# Editing an antibody against an acetolactate synthase subunit

The target is the acetolactate synthase 2 regulatory subunit from Actinobacillus.

Target sequence: MQQYHLTLKAHQRPETLERILRVVRHRGFELCTLSAEIQQKVLVLSLVVQSSRELSLLVTQLEKLIDIVEVDYNQ

Starting antibody Fv, numbered sequentially along each chain: VH: EVKLVESGGGLVKPGGSLKLSCAASGFDFDLQQMSWVRQTPEKRLEWVATIFAAPSKTYSLDSVKGRFTFFRDNARNTLYLQMSSLRSEDTAMYFCSRMSGLSGNDYWGQGTLVTVSS VL: DVLMTQTPLSLPVGLGDQASISCRSSQSLMVSNDIIFLEWYLQKPGQSPKLLIYKASNRASGVPDRFSGSGSGTDFTLKISRVEAEDLGVYYCFQSVQYPYTFGGGTKLEIK

Predicted structure:
Amino acid sequence: MQQYHLTLKAHQRPETLERILRVVRHRGFELCTLSAEIQQKVLVLSLVVQSSRELSLLVTQLEKLIDIVEVDYNQ
Amino acid sequence: EVKLVESGGGLVKPGGSLKLSCAASGFDFDLQQMSWVRQTPEKRLEWVATIFAAPSKTYSLDSVKGRFTFFRDNARNTLYLQMSSLRSEDTAMYFCSRMSGLSGNDYWGQGTLVTVSS
Amino acid sequence: DVLMTQTPLSLPVGLGDQASISCRSSQSLMVSNDIIFLEWYLQKPGQSPKLLIYKASNRASGVPDRFSGSGSGTDFTLKISRVEAEDLGVYYCFQSVQYPYTFGGGTKLEIK
Repeated sequence: MQQYHLTLKAHQRPETLERILRVVRHRGFELCTLSAEIQQKVLVLSLVVQSSRELSLLVTQLEKLIDIVEVDYNQ
Repeated sequence: EVKLVESGGGLVKPGGSLKLSCAASGFDFDLQQMSWVRQTPEKRLEWVATIFAAPSKTYSLDSVKGRFTFFRDNARNTLYLQMSSLRSEDTAMYFCSRMSGLSGNDYWGQGTLVTVSS
Repeated sequence: DVLMTQTPLSLPVGLGDQASISCRSSQSLMVSNDIIFLEWYLQKPGQSPKLLIYKASNRASGVPDRFSGSGSGTDFTLKISRVEAEDLGVYYCFQSVQYPYTFGGGTKLEIK
């Protein structure tokens, strides 16, 4: 069980945040913390998630969302 | 240590083609988005494309769409740029980079020179 | 597209002098006080660009504290408090708030 800190940049649309969170849940990652900043049609989302699964499973699925512009992780 | 090494540049006539490669090591390449950036003879820097870890997702300059194809081979830790229908304005030093506006992680290769001239 | 305008184009300085380079964007690069999509790069002669500053004011690893970035919204400044010979080269600002990502035109820092 390992925690990961992700920062996402996305185009802000009404459904964007919900779609991101659905991917997190469906890929088997537990959401620990969430903060979001929205300005000028840009969403920046900071997540702490935890899972025993490989992070690549989450990152590649998040990137498939049309609105995702960047995914960054720092460990 | 992070290393990025570009290759495949050269001299080509207008309308020609080249394939550039960027060999990557020292980081989890299959988790990282990558970029191509070019520097013109006038020393202007120009972002060309972002290639996501999910290889089907790319953004690129409108001026290169239809002419440049971007792809990556995560098993070989290699980023590729297939150029076709080359024009004189494509003359530049081409860098691959691990460029992010979020974390400021910035590793650049040494570049490979593309010269398009008759 | 976001236009990035740097001034001056060339900045002659003496060693030990303070230097100041301006970058102005055609749109705000700011999402929050802590999230600003503005970077500074230095390209020394014969080398690739290197990251100096990200998020307008954060020094990248290994960057000396004589480099500082400031600004908000559309107006940004890079300062070098005591210029050394290793600081000479071309400085570029860069925005990553929206595609296509764009660089400023560069400012050449050179010896008087």

All structures and binding effects here are computed estimates, untested by experiment.

## Step 1

Q: In CDR-H2, the Ala54 backbone hydrogen-bonds to target Glu63. Would dropping heavy-chain p.Ala54Arg from the panel mean missing a better binder?

A: No, drop it; predicted binding declines sharply. No reliable pose emerges, but arginine may be too large here, despite the nearby acid.

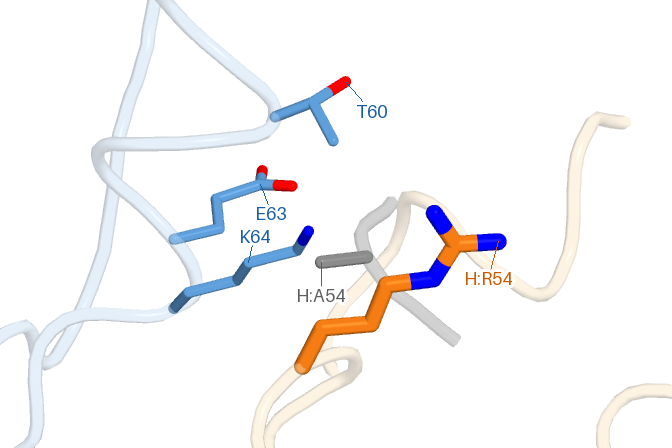
Heavy-chain p.Ala54Arg, with the old side chain gray, the new one orange, and target Thr60, Glu63 and Lys64 blue. These views use one predicted model apiece and draw its polar contacts as dashes; only those that persist from model to model count as bonds in the text.

## Step 2

Q: Heavy-chain Ala53 and light-chain Ser96 make backbone hydrogen bonds to target Glu63 and Lys9, respectively, while light-chain Phe37 rests against target Lys9 and Val44. In which direction do heavy-chain p.Ala53His and light-chain p.Phe37Gln/p.Ser96Trp push binding?

A: Steeply downward, in the prediction. The complex cannot be modeled confidently, and no single edit can be blamed.

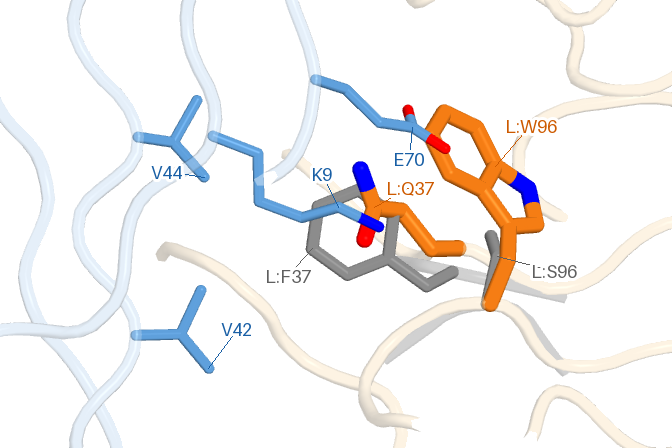
Light-chain p.Phe37Gln/p.Ser96Trp overlaid on the earlier pose, near target Lys9 and Val44.

## Step 3

Q: In CDR-L1, Ser28 grazes target Gln40, and Val31 nestles against target Glu37, Val42 and Val44. Good or bad for binding: light-chain p.Ser28Thr/p.Val31Tyr?

A: Very bad, as modeled. The new contacts are uncertain, though tyrosine may overfill the space that valine occupies.

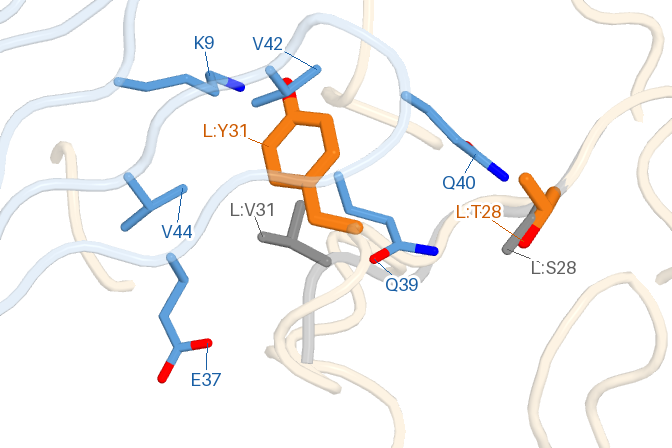
Light-chain p.Ser28Thr/p.Val31Tyr overlaid on the earlier pose, near target Glu37, Gln40, Val42 and Val44.

## Step 4

Q: In CDR-H2, Lys57 hydrogen-bonds to the target backbone at Glu63, Leu65 and Ile68. Would skipping heavy-chain p.Lys57Met mean missing a better binder?

A: No; computed binding falls greatly, leaving no dependable pose. Methionine cannot donate hydrogen bonds to backbone carbonyls as lysine does, which probably contributes.

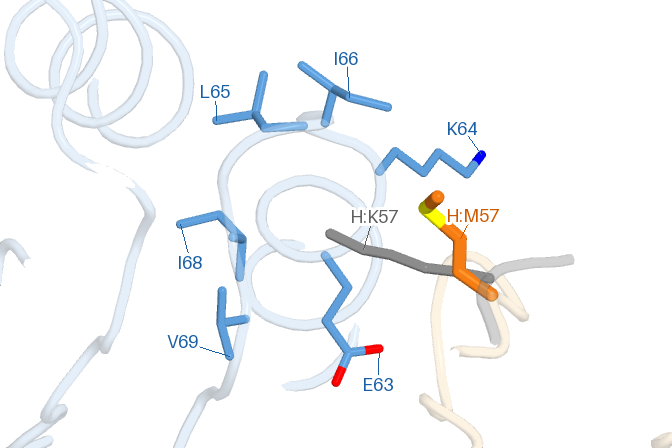
Heavy-chain p.Lys57Met overlaid on the earlier pose, near target Glu63, Leu65 and Ile68.

## Step 5

Q: Phe52 in CDR-H2 lies against target Glu63 and Val69, and Ser103 in CDR-H3 hydrogen-bonds to target Asp72. Which way does heavy-chain p.Phe52Leu/p.Ser103Ala push binding?

A: Far downward, by prediction, with the pose unresolved. Losing the serine hydroxyl could matter, but the edits are not separated.

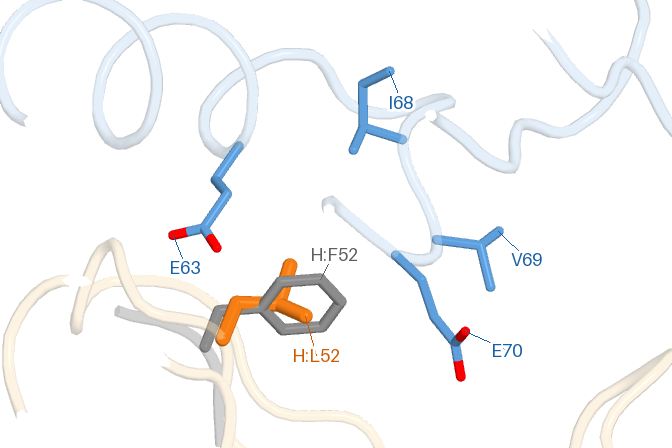
Heavy-chain p.Phe52Leu overlaid on the earlier pose, near target Glu63 and Val69.

## Step 6

Q: Ser28 in CDR-L1 only brushes target Gln40. Good or bad for binding: light-chain p.Ser28Thr alone?

A: Neither; predicted binding is about the same, so the starting design remains the current lead. Threonine brushes the same residue, which suggests that light-chain p.Val31Tyr drives the loss in step 3.

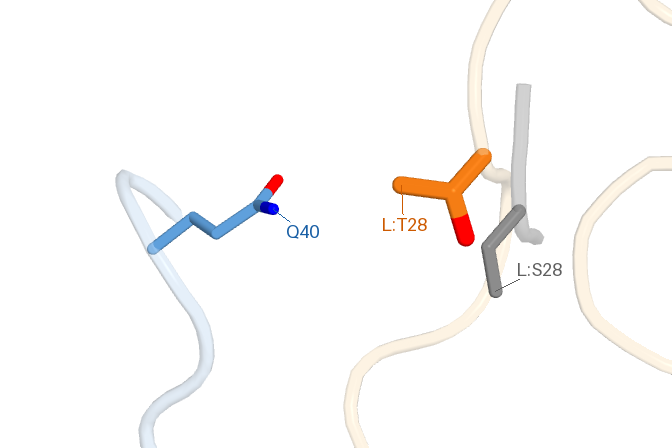
Light-chain p.Ser28Thr beside target Gln40.

## Step 7

Q: Heavy-chain Ala54 and Lys57 hydrogen-bond to the target around Glu63, and heavy-chain Ser100 skims target Glu70 and Asp72. Would discarding heavy-chain p.Ala54His/p.Lys57Trp/p.Ser100Asp cost us a better binder?

A: No; binding is expected to be much weaker. There is no trustworthy pose, but removing lysine's amine and placing an acid beside target acids are both plausible liabilities.

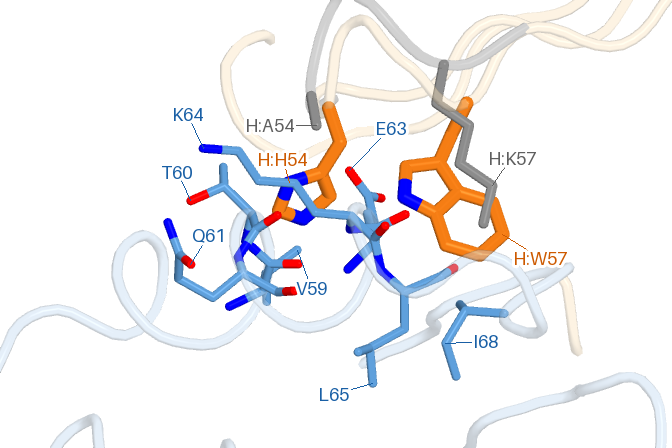
Heavy-chain p.Ala54His/p.Lys57Trp overlaid on the earlier pose, near target Glu63, Leu65 and Ile68.

## Step 8

Q: Heavy-chain Ala54 bonds to target Glu63, heavy-chain Leu102 covers target Thr7, Glu70 and Asp72, and light-chain Phe37 meets target Lys9 and Val44. Where do heavy-chain p.Ala54Arg/p.Leu102Tyr and light-chain p.Phe37Trp push binding?

A: Sharply downward in the model, with no settled pose. The arginine is damaging alone, so this says little about the aromatic replacements.

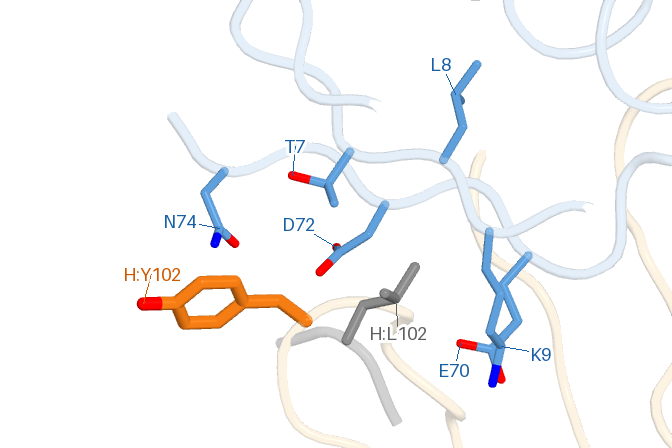
Heavy-chain p.Leu102Tyr overlaid on the earlier pose, near target Thr7, Glu70 and Asp72.

## Step 9

Q: The Phe52 ring in CDR-H2 presses on target Glu63 and Val69. Good or bad for binding: heavy-chain p.Phe52Ala?

A: Good, by prediction, and this becomes the current lead. Alanine only grazes target Ile66, but the antibody shifts. The heavy-chain Leu102 backbone gains a hydrogen bond to target Glu70, while heavy-chain Lys57 loses its bonds to target Leu65 and Ile68. Removing the ring may allow a better overall fit.

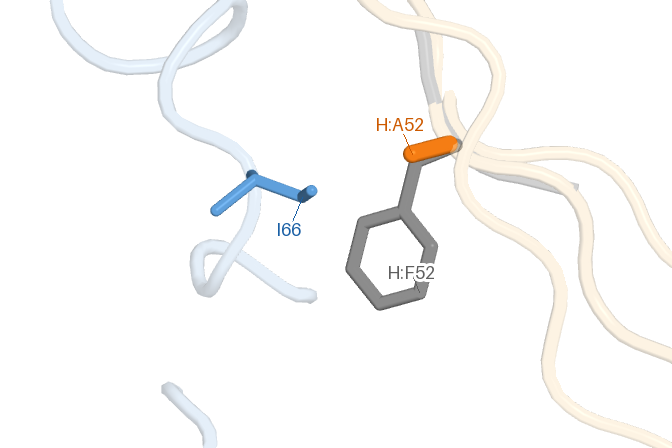
Heavy-chain p.Phe52Ala near target Ile66, with the old binder overlaid on the new pose.

## Step 10

Q: Phe37 in CDR-L1 now spans target Lys9, Val42 and Val44. Would leaving out light-chain p.Phe37Leu mean missing a better binder?

A: No, leave it out; modeled binding declines greatly. Leucine keeps the contact with target Lys9 but loses the valines, suggesting that this hydrophobic patch needs the ring's reach.

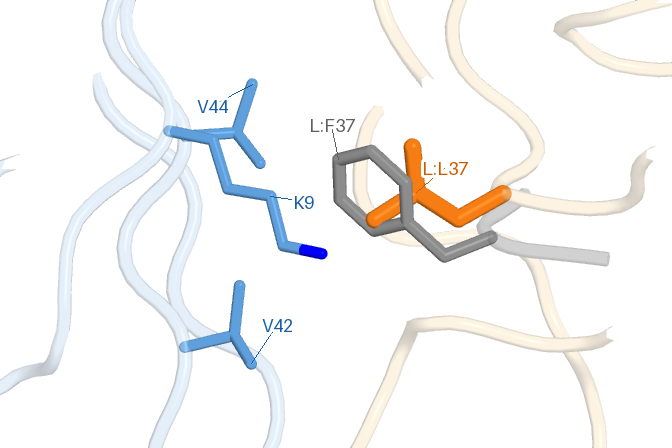
Light-chain p.Phe37Leu with target Lys9, Val42 and Val44.

## Step 11

Q: Leu102 in CDR-H3 lies across target Thr7, Leu8, Lys9, Glu70 and Asp72. In which direction does heavy-chain p.Leu102Phe push binding?

A: Downward, as computed. The pose shifts, and phenylalanine reaches target Val44 but loses Leu8, Lys9 and Glu70, including the backbone hydrogen bond to Glu70. In this setting, the ring seems to fit the target's strands less snugly.

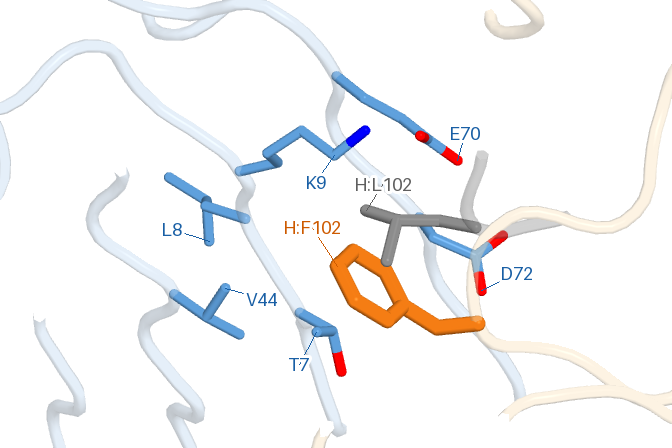
Heavy-chain p.Leu102Phe with target Thr7, Lys9, Val44, Glu70 and Asp72.

## Step 12

Q: Asp30 in CDR-H1 has no lasting target contact, and heavy-chain Leu102 sits as before. Good or bad for binding: heavy-chain p.Asp30His/p.Leu102Phe?

A: Bad, in the prediction, so the current lead stands. Histidine scarcely reaches target Ser56. The pose shifts again, and although phenylalanine now touches target Lys9 and Glu70, the backbone hydrogen bond is still missing, which may contribute here.

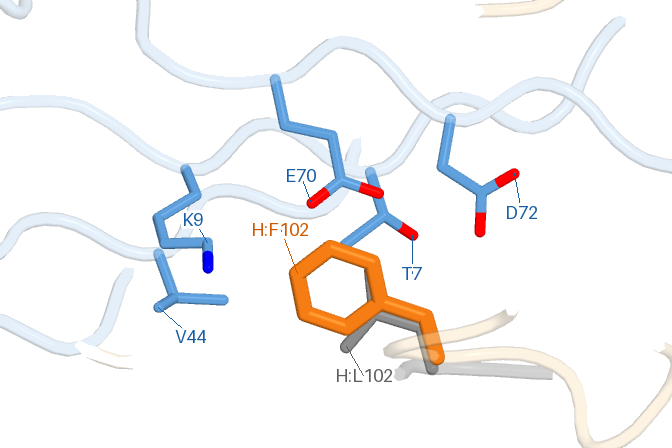
Heavy-chain p.Leu102Phe near target Thr7, Lys9 and Glu70, with the old binder overlaid on the new pose.

## Step 13

Q: Heavy-chain Ala54 now skims target Lys64, the heavy-chain Gly101 backbone bonds to target Glu70, and light-chain Ile35 touches target Val44. Would dropping heavy-chain p.Ala54Ser/p.Gly101Ser with light-chain p.Ile35Tyr mean missing a better binder?

A: Yes, keep them; predicted binding improves, giving a new current lead. Heavy-chain Ser101 adds hydrogen bonds to target Lys9 and Glu70, light-chain Tyr35 extends to target Thr7, and heavy-chain Ser54 still skims target Lys64. A small hydroxyl bridging opposite charges and a broader ring could both help, though neither is isolated.

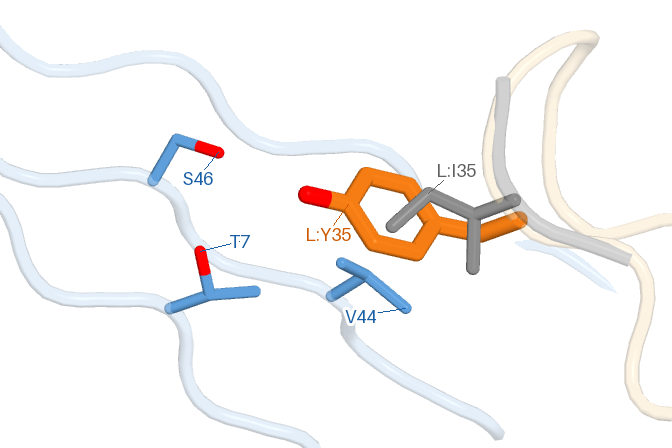
Light-chain p.Ile35Tyr with target Thr7, Val44 and Ser46.

## Step 14

Q: Heavy-chain Leu102 contacts target Thr7, Lys9, Glu70 and Asp72, and Val97 in CDR-L3 leans on target Gln40. Which way do heavy-chain p.Leu102Phe and light-chain p.Val97Ile push binding?

A: Upward, as modeled, and both join the current lead. Phenylalanine gives up the backbone hydrogen bond but keeps leucine's packing and adds target Leu8 and Val44. Isoleucine just brushes target Val42. The contrast with steps 11 and 12 suggests that the ring depends on its surroundings, whether the step 13 edits or the isoleucine.

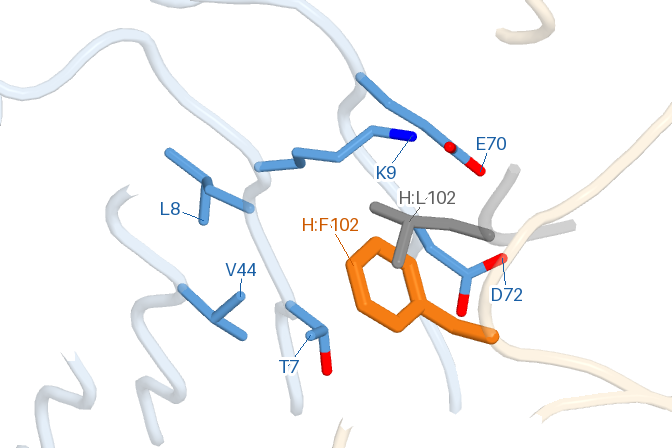
Heavy-chain p.Leu102Phe with target Thr7, Leu8, Lys9, Val44, Glu70 and Asp72.

## Step 15

Q: Leu31 in CDR-H1 touches target Ser56 and Tyr73. In CDR-H3, Ser101 bridges target Lys9 and Glu70, and Phe102 covers the adjoining strands. Good or bad for binding: heavy-chain p.Leu31Ala/p.Ser101Trp/p.Phe102Met?

A: Very bad, by prediction, and none is kept. Alanine loses target Tyr73, tryptophan packs broadly but loses the hydrogen bond to target Lys9, and methionine packs only against target Thr7. Tryptophan may be crowding out its neighbor, though any of these edits could contribute.

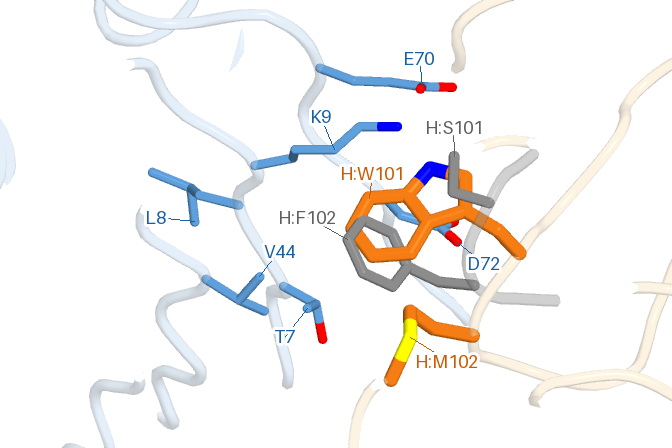
Heavy-chain p.Ser101Trp/p.Phe102Met with target Thr7, Lys9, Glu70 and Asp72.

## Step 16

Q: Pro55 in CDR-H2 rests on target Lys64. Would omitting heavy-chain p.Pro55Gly mean missing a better binder?

A: Yes; computed binding improves, and the edit enters the current lead. Glycine makes no consistent contact, but heavy-chain Ser54 gains a hydrogen bond to target Glu63 and heavy-chain Leu31 reaches target Leu55. A more flexible loop may settle better against the target helix.

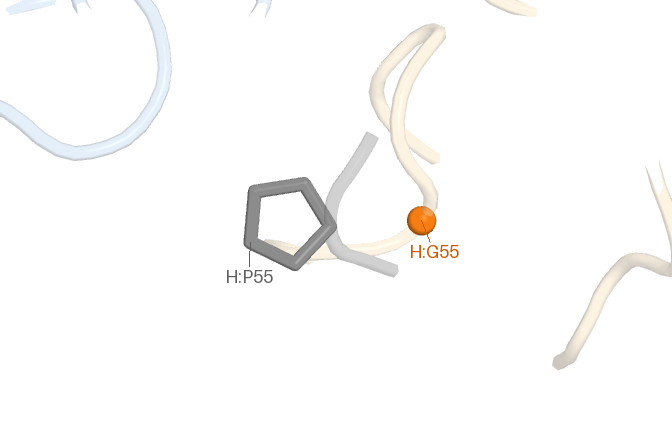
Heavy-chain p.Pro55Gly, with the old binder overlaid on the new pose.

## Step 17

Q: In CDR-H2, Ala52 touches target Glu63 and Tyr59 hydrogen-bonds to the target Ile68 backbone. Tyr99 in CDR-L3 lies against target Val69. Where do heavy-chain p.Ala52Leu/p.Tyr59Phe and light-chain p.Tyr99His push binding?

A: Upward, in the prediction, and all are kept. Leucine and phenylalanine both reach target Val69, histidine barely does, and heavy-chain Ser100 gains a hydrogen bond to target Glu70. Better hydrophobic cover of that valine is a plausible reason, but no edit earns sole credit.

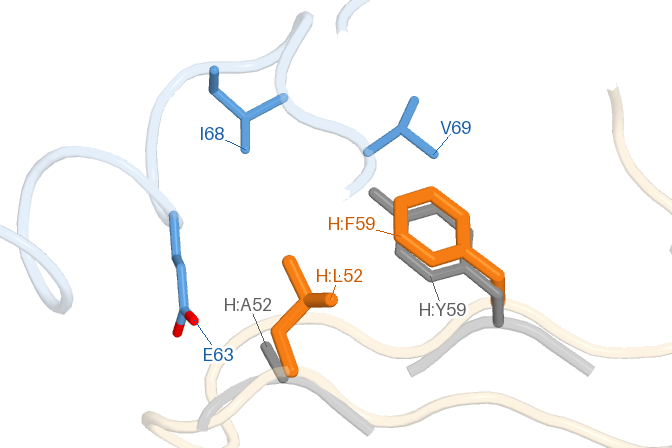
Heavy-chain p.Ala52Leu/p.Tyr59Phe with target Glu63, Ile68 and Val69.

## What this target wants

Step 17 gives the best design overall, predicted to bind far better than the start, with a confidently modeled interface.

Final sequence: VH: EVKLVESGGGLVKPGGSLKLSCAASGFDFDLQQMSWVRQTPEKRLEWVATILASGSKTFSLDSVKGRFTFFRDNARNTLYLQMSSLRSEDTAMYFCSRMSSFSGNDYWGQGTLVTVSS VL: DVLMTQTPLSLPVGLGDQASISCRSSQSLMVSNDYIFLEWYLQKPGQSPKLLIYKASNRASGVPDRFSGSGSGTDFTLKISRVEAEDLGVYYCFQSIQHPYTFGGGTKLEIK

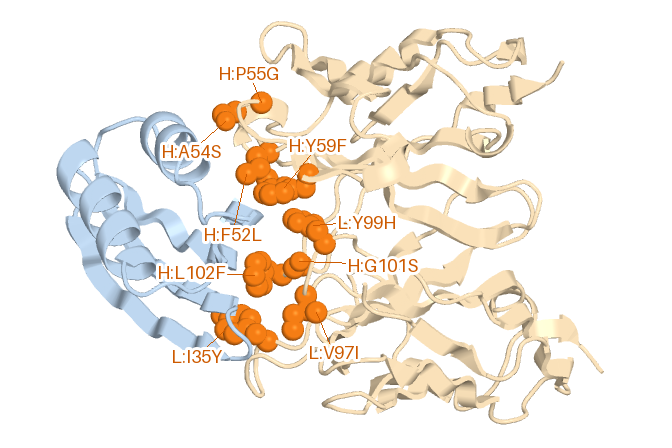
The final complex, with the target pale blue, the binder pale orange, and side chains that differ from the start as orange spheres.

The predictions favor a CDR-H3 that combines small polar side chains with one broad hydrophobic one. Between them, heavy-chain Ser100, Ser101 and Ser103 hydrogen-bond to target Lys9, Glu70, Asp72 and Asn74. Heavy-chain Phe102 covers the strands, though it is favored over leucine only alongside other edits.

Around target Glu63 and Val69, they favor a compact, flexible CDR-H2: serine at 54, glycine at 55, lysine at 57 to bond to the target backbone, and hydrophobic side chains at 52 and 59. Heavy-chain Leu31 reaches target Tyr73, while light-chain Val31, Tyr35 and Phe37 supply nonpolar and aromatic cover for target Val44.

They disfavor arginine at heavy-chain 54, methionine at heavy-chain 57, shrinking light-chain Phe37 to leucine, and probably bulky rings at heavy-chain 52 and light-chain 31.